User: Which surface of the target does this minibinder cover? The target is a transposase-like protein from Planctomycetia.

Target: MPRKTKPSANPERRTYTDEFKRDAVAMLLDGHSATSIVERLGISETNLLYRWKKQQVESAGPVGEVLDSRVAELEAELRRVERERDVLKKALIIFGRNE

Starting binder: SDKDALAQARQDYATDKGDYDRISPALDRRKAAIRRDGGDQPALAAIDEFLDTFRQFLGSPQRIIALLEEIVAIRAAQ

Backbone model:
Amino acid sequence: MPRKTKPSANPERRTYTDEFKRDAVAMLLDGHSATSIVERLGISETNLLYRWKKQQVESAGPVGEVLDSRVAELEAELRRVERERDVLKKALIIFGRNE
Amino acid sequence: SDKDALAQARQDYATDKGDYDRISPALDRRKAAIRRDGGDQPALAAIDEFLDTFRQFLGSPQRIIALLEEIVAIRAAQ
């Protein structure tokens, strides 16, 4: 069974990405047992999973919700500007061919 | 990371601005040559359109940098 962790030479020294932590907590919220999750994903103990869950709840409080919403707005605007840039770049290529 | 993306966006702008600064005077000289050779108006207009588009293009990486700077600042405060 493939592991979803980002392994290192020693699991205790492993750094977990925010995405991995979110996915692990989502499995817990979907009703999978903490023991099954940590065993299958190679997480060192169930307390770590519950710590991530607690941290996720605290980040989702009123202040965290406002900041997350602002970041989502900025990321949407960033994608819009990136698309605009790509269009302008293509126009420059077309003009350059005709010159 | 966000900081890596910001560094890349700043480098991309510096590259594109450098390209504009090299190309703009060369095309201004070409316009002058075209004027001396009969003033081909479609050719002059095409060069002007290209330079206008290039200037608009440079605005996009400046905006991208500003957006990334704000995202980095928000995430650093969390």
């Amino acid at each position: 069974m493939p592991r979803k962790t980002k392994p290192s030479a020693n699991p205790e020294r492993r750094t977990y990405t925010d995405e991995f932590k979110r996915d692990a907590v989502a499995m817990l919220l979907d009703g999978h047992s903490a023991t099954s999750i940590v065993e299958r994903l190679g997480i060192s103990e169930t307390n770590l999973l519950y710590r991530w869950k607690k941290q996720q709840v605290e980040s989702a409080g009123p202040v965290g919700e406002v900041l997350d919403s602002r970041v989502a707005e900025l990321e949407a605007e960033l994608r819009r500007v990136e698309r605009e840039r790509d269009v302008l770049k293509k126009a420059l290529i077309i003009f350059g061919r005709n010159e | 990371s966000d900081k890596d993306a910001l560094a890349q966006a700043r480098q991309d702008y510096a590259t594109d601005k450098g390209d504009y600064d090299r190309i703009s005077p060369a095309l201004d000289r070409r316009k002058a040559a075209i004027r001396r050779d009969g003033g081909d108006q479609p050719a002059l207009a095409a060069i002007d359109e290209f330079l206008d588009t290039f200037r608009q293009f440079l605005g996009s990486p400046q905006r991208i940098i500003a957006l990334l700077e704000e995202i980095v600042a928000i995430r650093a405060a969390q």

Reply: It covers one face of a long helix, from target Leu67 to Phe95, where hydrophobic side chains run between charged ones. The binder's second helix lies along this face. All structures and outcomes here are computed predictions, with no binding measurements behind them. Each round is compared with the template, the best design so far.

User: Binder Gln56 rests against target Leu88. Would you expect Q56M to help engagement?

Reply: No, predicted engagement is about the same. Met56 also meets Leu88, apparently offering little that glutamine doesn't. The template stays.

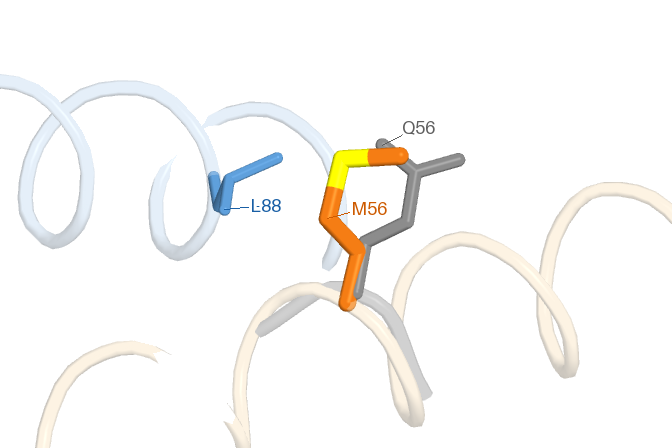
Q56M beside target Leu88, with the old side chain gray, the new one orange and target residues blue. Throughout, dashed lines are the polar contacts of just the one model drawn; the text counts only contacts that most of the models share.

User: Binder Ile64 contacts target Leu78, Val81 and Glu82. Is I64L tolerated without loss of affinity?

Reply: Yes, with predicted affinity essentially unchanged. The pose shifts and Leu64 meets target Leu74, Glu77 and Leu78, perhaps an even trade. It isn't kept.

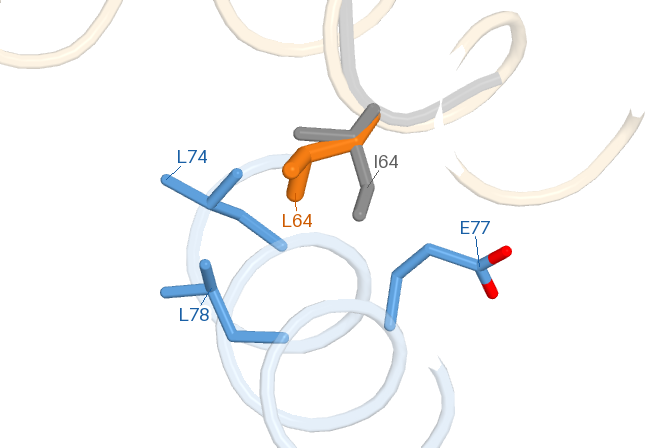
I64L with target Leu74, Glu77 and Leu78, the old binder overlaid on the new pose.

User: Binder Arg30, in the first helix, grazes target Glu99. How does R30Y change affinity?

Reply: It is expected to change little. Tyr30 finds no lasting partner, and the old contact probably matters little. The template stands.

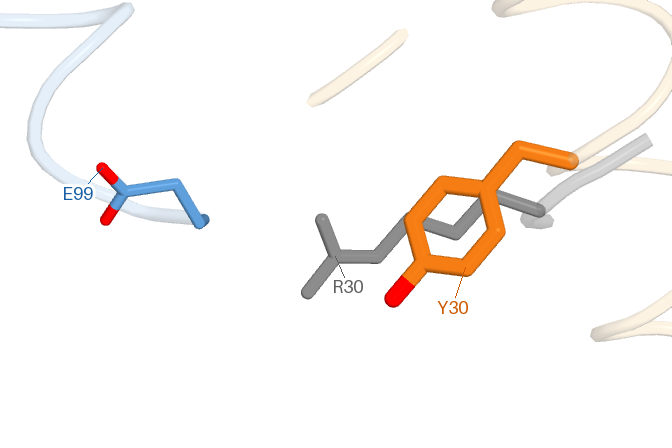
R30Y near target Glu99.

User: Binder Glu49 just brushes target Phe95. Would you expect E49L to help?

Reply: Yes, it is predicted to help. Leu49 settles against Phe95, and binder Phe50 now reaches target Gly96. Leucine likely suits the aromatic ring better than a carboxylate does. This becomes the template.

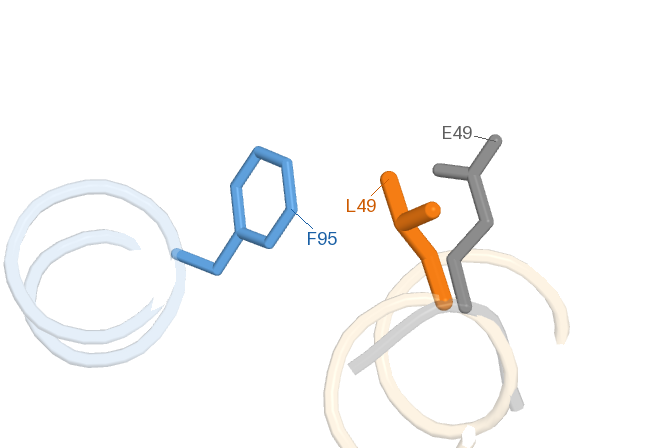
E49L beside target Phe95.

User: Binder Leu67 lies against target Glu77 and Leu78. Is L67N tolerated?

Reply: No, predicted affinity falls. The binder takes a different pose, with Asn67 against target Leu74. A polar amide probably covers Leu78 poorly, so leucine stays.

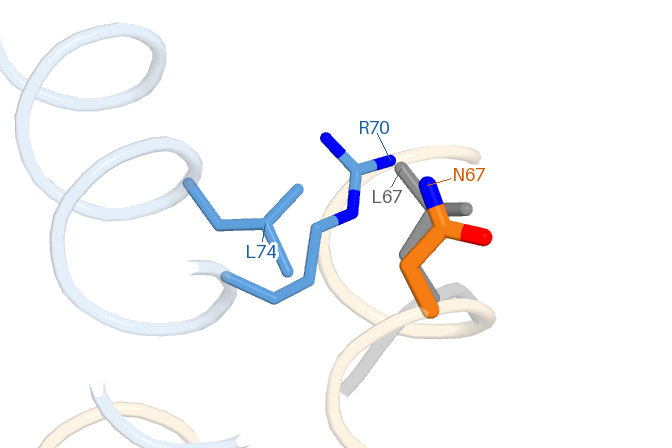
L67N with target Arg70 and Leu74, the old binder overlaid on the new pose.

User: Binder Pro61, in the second helix, lightly touches target Arg85. How does P61Y change affinity?

Reply: It is predicted to lower it sharply. No reliable pose emerges, so contacts can't explain the drop, though the ring may be too bulky here. The mutation is dropped.

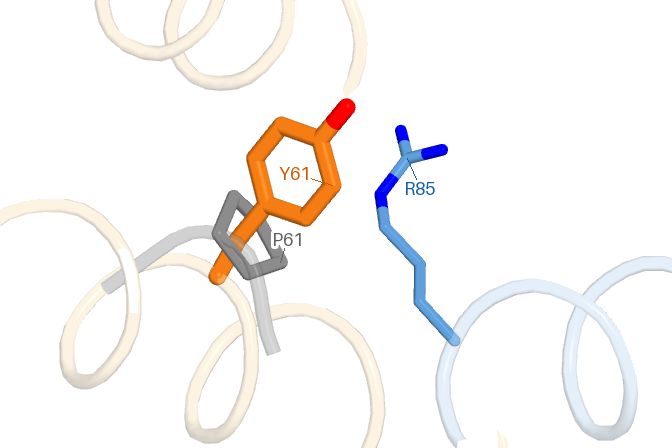
P61Y near target Arg85, the variant overlaid on the earlier pose.

User: Binder Glu70 forms a salt bridge with target Arg70 and touches target Leu74. Should E70H help engagement?

Reply: No, it is expected to hinder it. His70 keeps Leu74, and binder Ile71 gains target Glu75, but the salt bridge disappears, which is the likely cost. Glutamate stays.

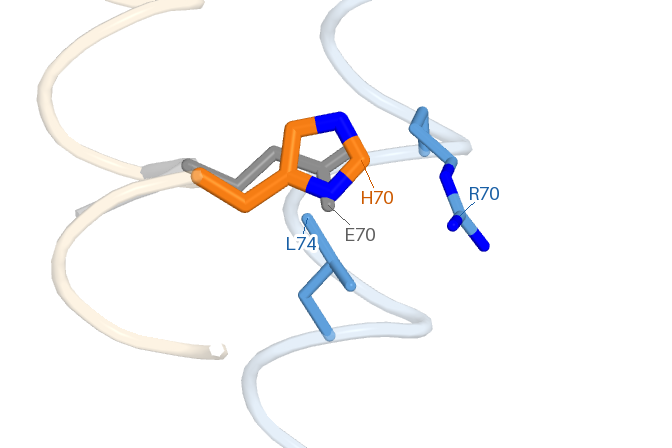
E70H beside target Arg70 and Leu74.

User: Binder Thr53 sits against target Leu92 and Phe95. Is T53F tolerated without loss?

Reply: No, modelled affinity drops. Phe53 meets target Ala91 and Phe95 but leaves Leu92, and binder Gln56 loses target Leu88. The ring seems too large for this spot and isn't kept.

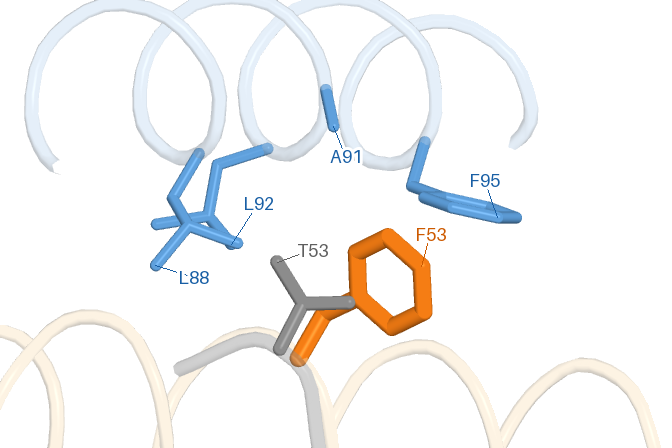
T53F among target Leu88, Ala91, Leu92 and Phe95.

User: Binder Leu68 touches target Leu78, while binder Ile74 touches target Leu67, Arg70 and Val71. What does L68K+I74L do to affinity?

Reply: Predicted affinity falls steeply. Lys68 still meets Leu78, but Leu74 loses target Leu67. Binder Gln56 also loses target Leu88, while binder Ile71 gains target Glu75. A charge against Leu78 and poorer packing at position 74 could both contribute. Neither mutation is kept.

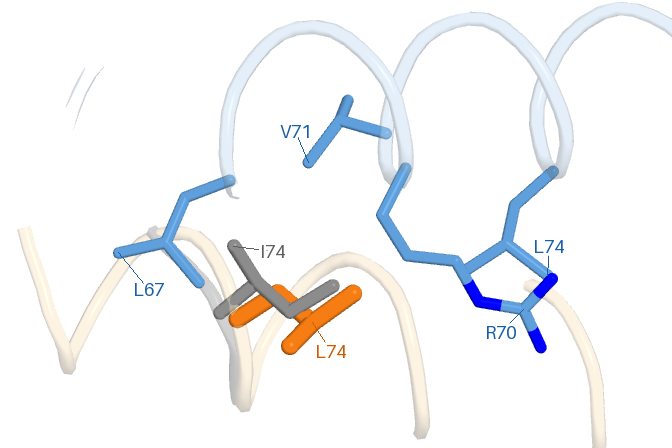
I74L among target Leu67, Arg70, Val71 and Leu74.

User: Binder Arg63 pairs with target Glu77 and touches Val81, and binder Ile74 sits as before. Would R63N+I74V help?

Reply: No, predicted engagement weakens. Asn63 loses the salt bridge and only skims Val81, while Val74 keeps target Leu67 and Val71 but loses Arg70. Binder Ile71 and Arg75 gain target Glu75 and Val71 respectively, apparently without compensating. Either mutation could be responsible, and both are dropped.

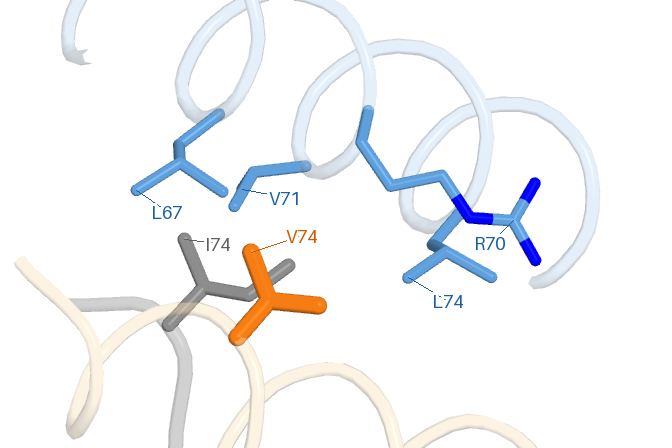
I74V among target Leu67, Arg70, Val71 and Leu74.

User: Binder Phe50 covers target Leu92, Phe95 and Gly96. Is F50V tolerated?

Reply: No, the predicted loss of affinity is large. Val50 retains only Phe95, and binder Arg63 ends up near the like-charged target Arg80. Valine is probably too short to span this patch, so phenylalanine stays.

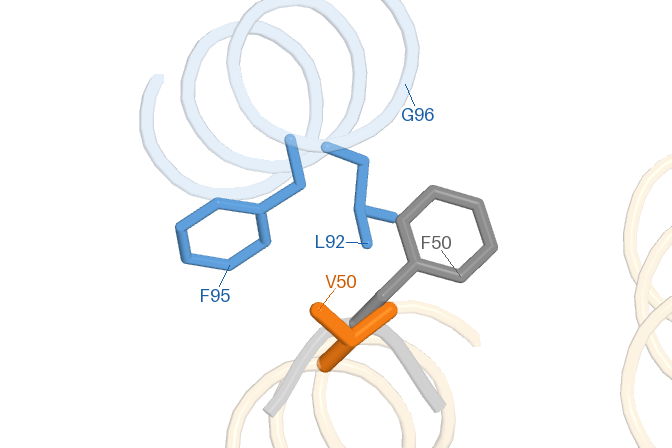
F50V beside target Leu92, Phe95 and Gly96.

User: Binder Phe57 nestles among target Arg85, Leu88, Lys89 and Leu92, and binder Arg75 pairs with target Glu75. How does F57L+R75Y change affinity?

Reply: It is expected to lower it. Leu57 keeps the same partners, while Tyr75 trades the salt bridge for contact with target Val71. Binder Asp12 gains target Arg85, and binder Gln78 loses a hydrogen bond to target Asp68. The polar losses may matter, but so may the smaller side chain at 57. The template stands.

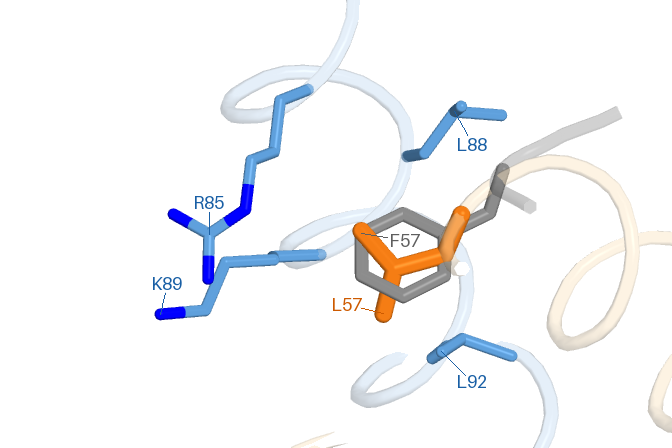
F57L among target Arg85, Leu88, Lys89 and Leu92.

User: Binder Leu68 leans on target Leu78. Would you expect L68V to help?

Reply: No, it is predicted to hinder binding. Val68 still touches Leu78, so the contacts don't show why. Valine's shorter reach or lower helix propensity might be the cause. Leucine stays.

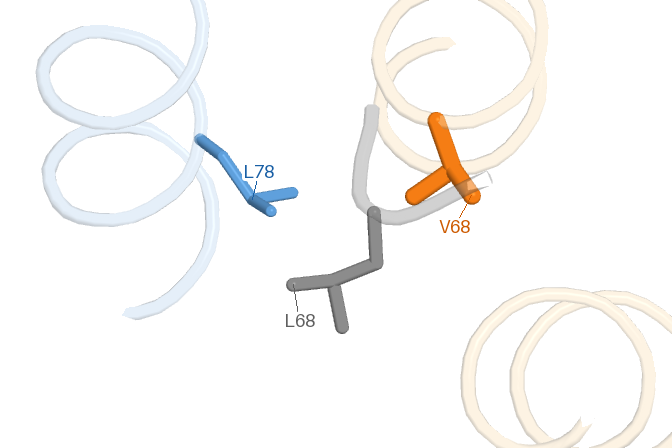
L68V beside target Leu78.

User: Binder Tyr20, in the first helix, has no consistent target partner. Is Y20F tolerated?

Reply: Yes, computed affinity is about the same. Phe20 also stays off the target, so the hydroxyl seems dispensable. The template is unchanged.

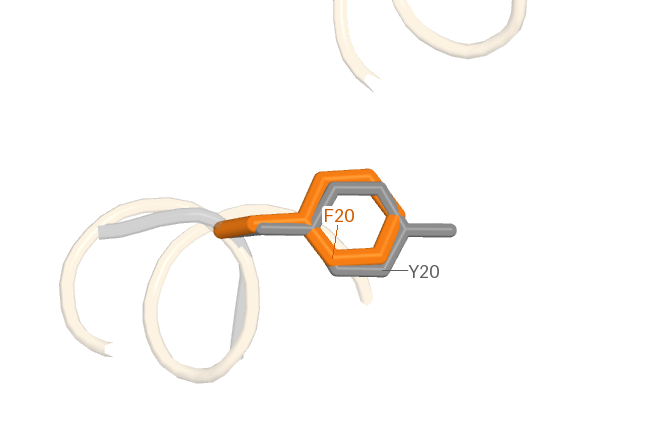
Y20F, with no target residue close enough to draw.

User: Binder Arg75 pairs with target Glu75, while binder Ala77 makes no lasting target contact. How does R75K+A77L affect affinity?

Reply: It is predicted to raise it. Lys75 preserves the salt bridge, Leu77 reaches target Leu67, and binder Ile71 gains target Glu75. Extra hydrophobic cover may help, though neither mutation can be credited alone. Both enter the template.

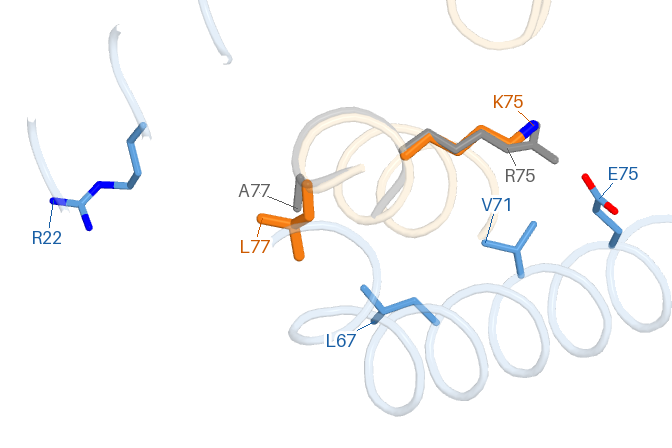
R75K+A77L with target Arg22, Leu67, Val71 and Glu75.

User: In this template, binder Pro61 doesn't reliably touch the target. Would P61E help engagement?

Reply: Yes, it is expected to help. Glu61 only grazes target Arg85, and binder Leu67 gains target Val81. Replacing proline may ease the helix, but tyrosine's result shows that removal alone isn't enough. A flexible, negative side chain may suit the nearby arginine. P61E joins the template.

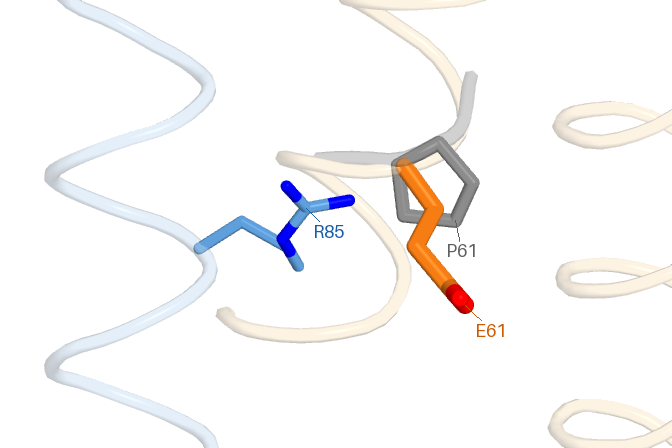
P61E near target Arg85.

User: Binder Ile71 contacts target Leu74 and Glu75. Binder Gln78, at the chain's end, touches target Leu67 and hydrogen-bonds to Asp68. Is I71R+Q78E tolerated?

Reply: No, predicted affinity declines. Arg71 forms a salt bridge with Glu75 but leaves Leu74. Glu78 keeps target Leu67 but swaps the hydrogen bond for a like charge beside Asp68. Binder Glu61 settles against target Arg85, while binder Leu67 loses target Val81. Repulsion and lost packing plausibly outweigh the gains. Neither mutation is kept.

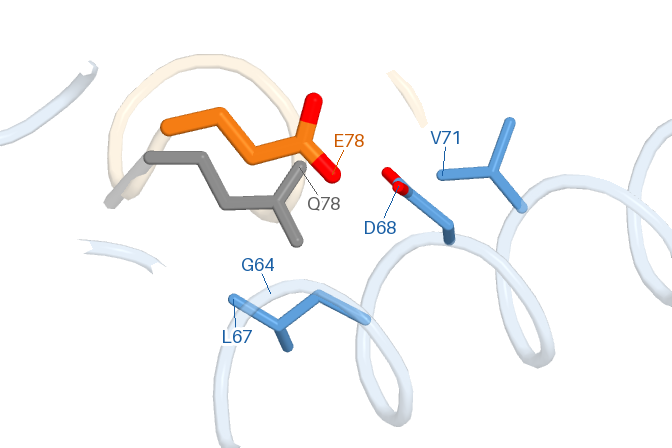
Q78E with target Gly64, Leu67, Asp68 and Val71.

User: Which design ranks best overall?

Reply: The one carrying E49L+P61E+R75K+A77L. It ranks far above the start, with a confidently predicted interface.

Its sequence: SDKDALAQARQDYATDKGDYDRISPALDRRKAAIRRDGGDQPALAAIDLFLDTFRQFLGSEQRIIALLEEIVAIKALQ

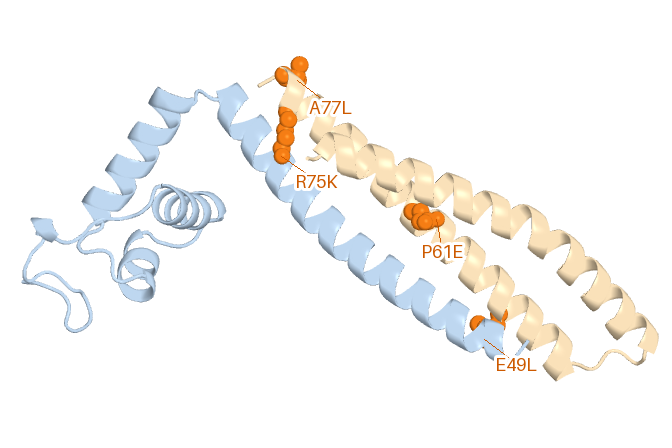
The final complex, with the target pale blue, the binder pale orange and side chains that differ from the start as orange spheres.

User: What does this target want from a binder?

Reply: The predictions favor a helix with a long hydrophobic stripe. At one end, binder Leu49, a large Phe50 and a compact Thr53 cover the patch around target Leu92 and Phe95, joined by binder Phe54 and Phe57. In the middle, binder Ile64, Leu67 and Leu68 surround target Leu78, with leucine also accepted at 64. Binder Ile71 and Ile74 continue the stripe toward target Leu67.

They also favor complementary polar partners along its edges: binder Arg63 with target Glu77, binder Glu70 with target Arg70, a positive residue at binder 75 with target Glu75, binder Gln78 with target Asp68, and binder Glu61 near target Arg85.

In the binder, they disfavor shrinking Phe50 or Leu68, bulky rings at 53 or 61, a polar residue at 67, and losing the acid at 70. Charges at 68, 71 and 78 also look unfavorable, though that evidence comes only from paired mutations.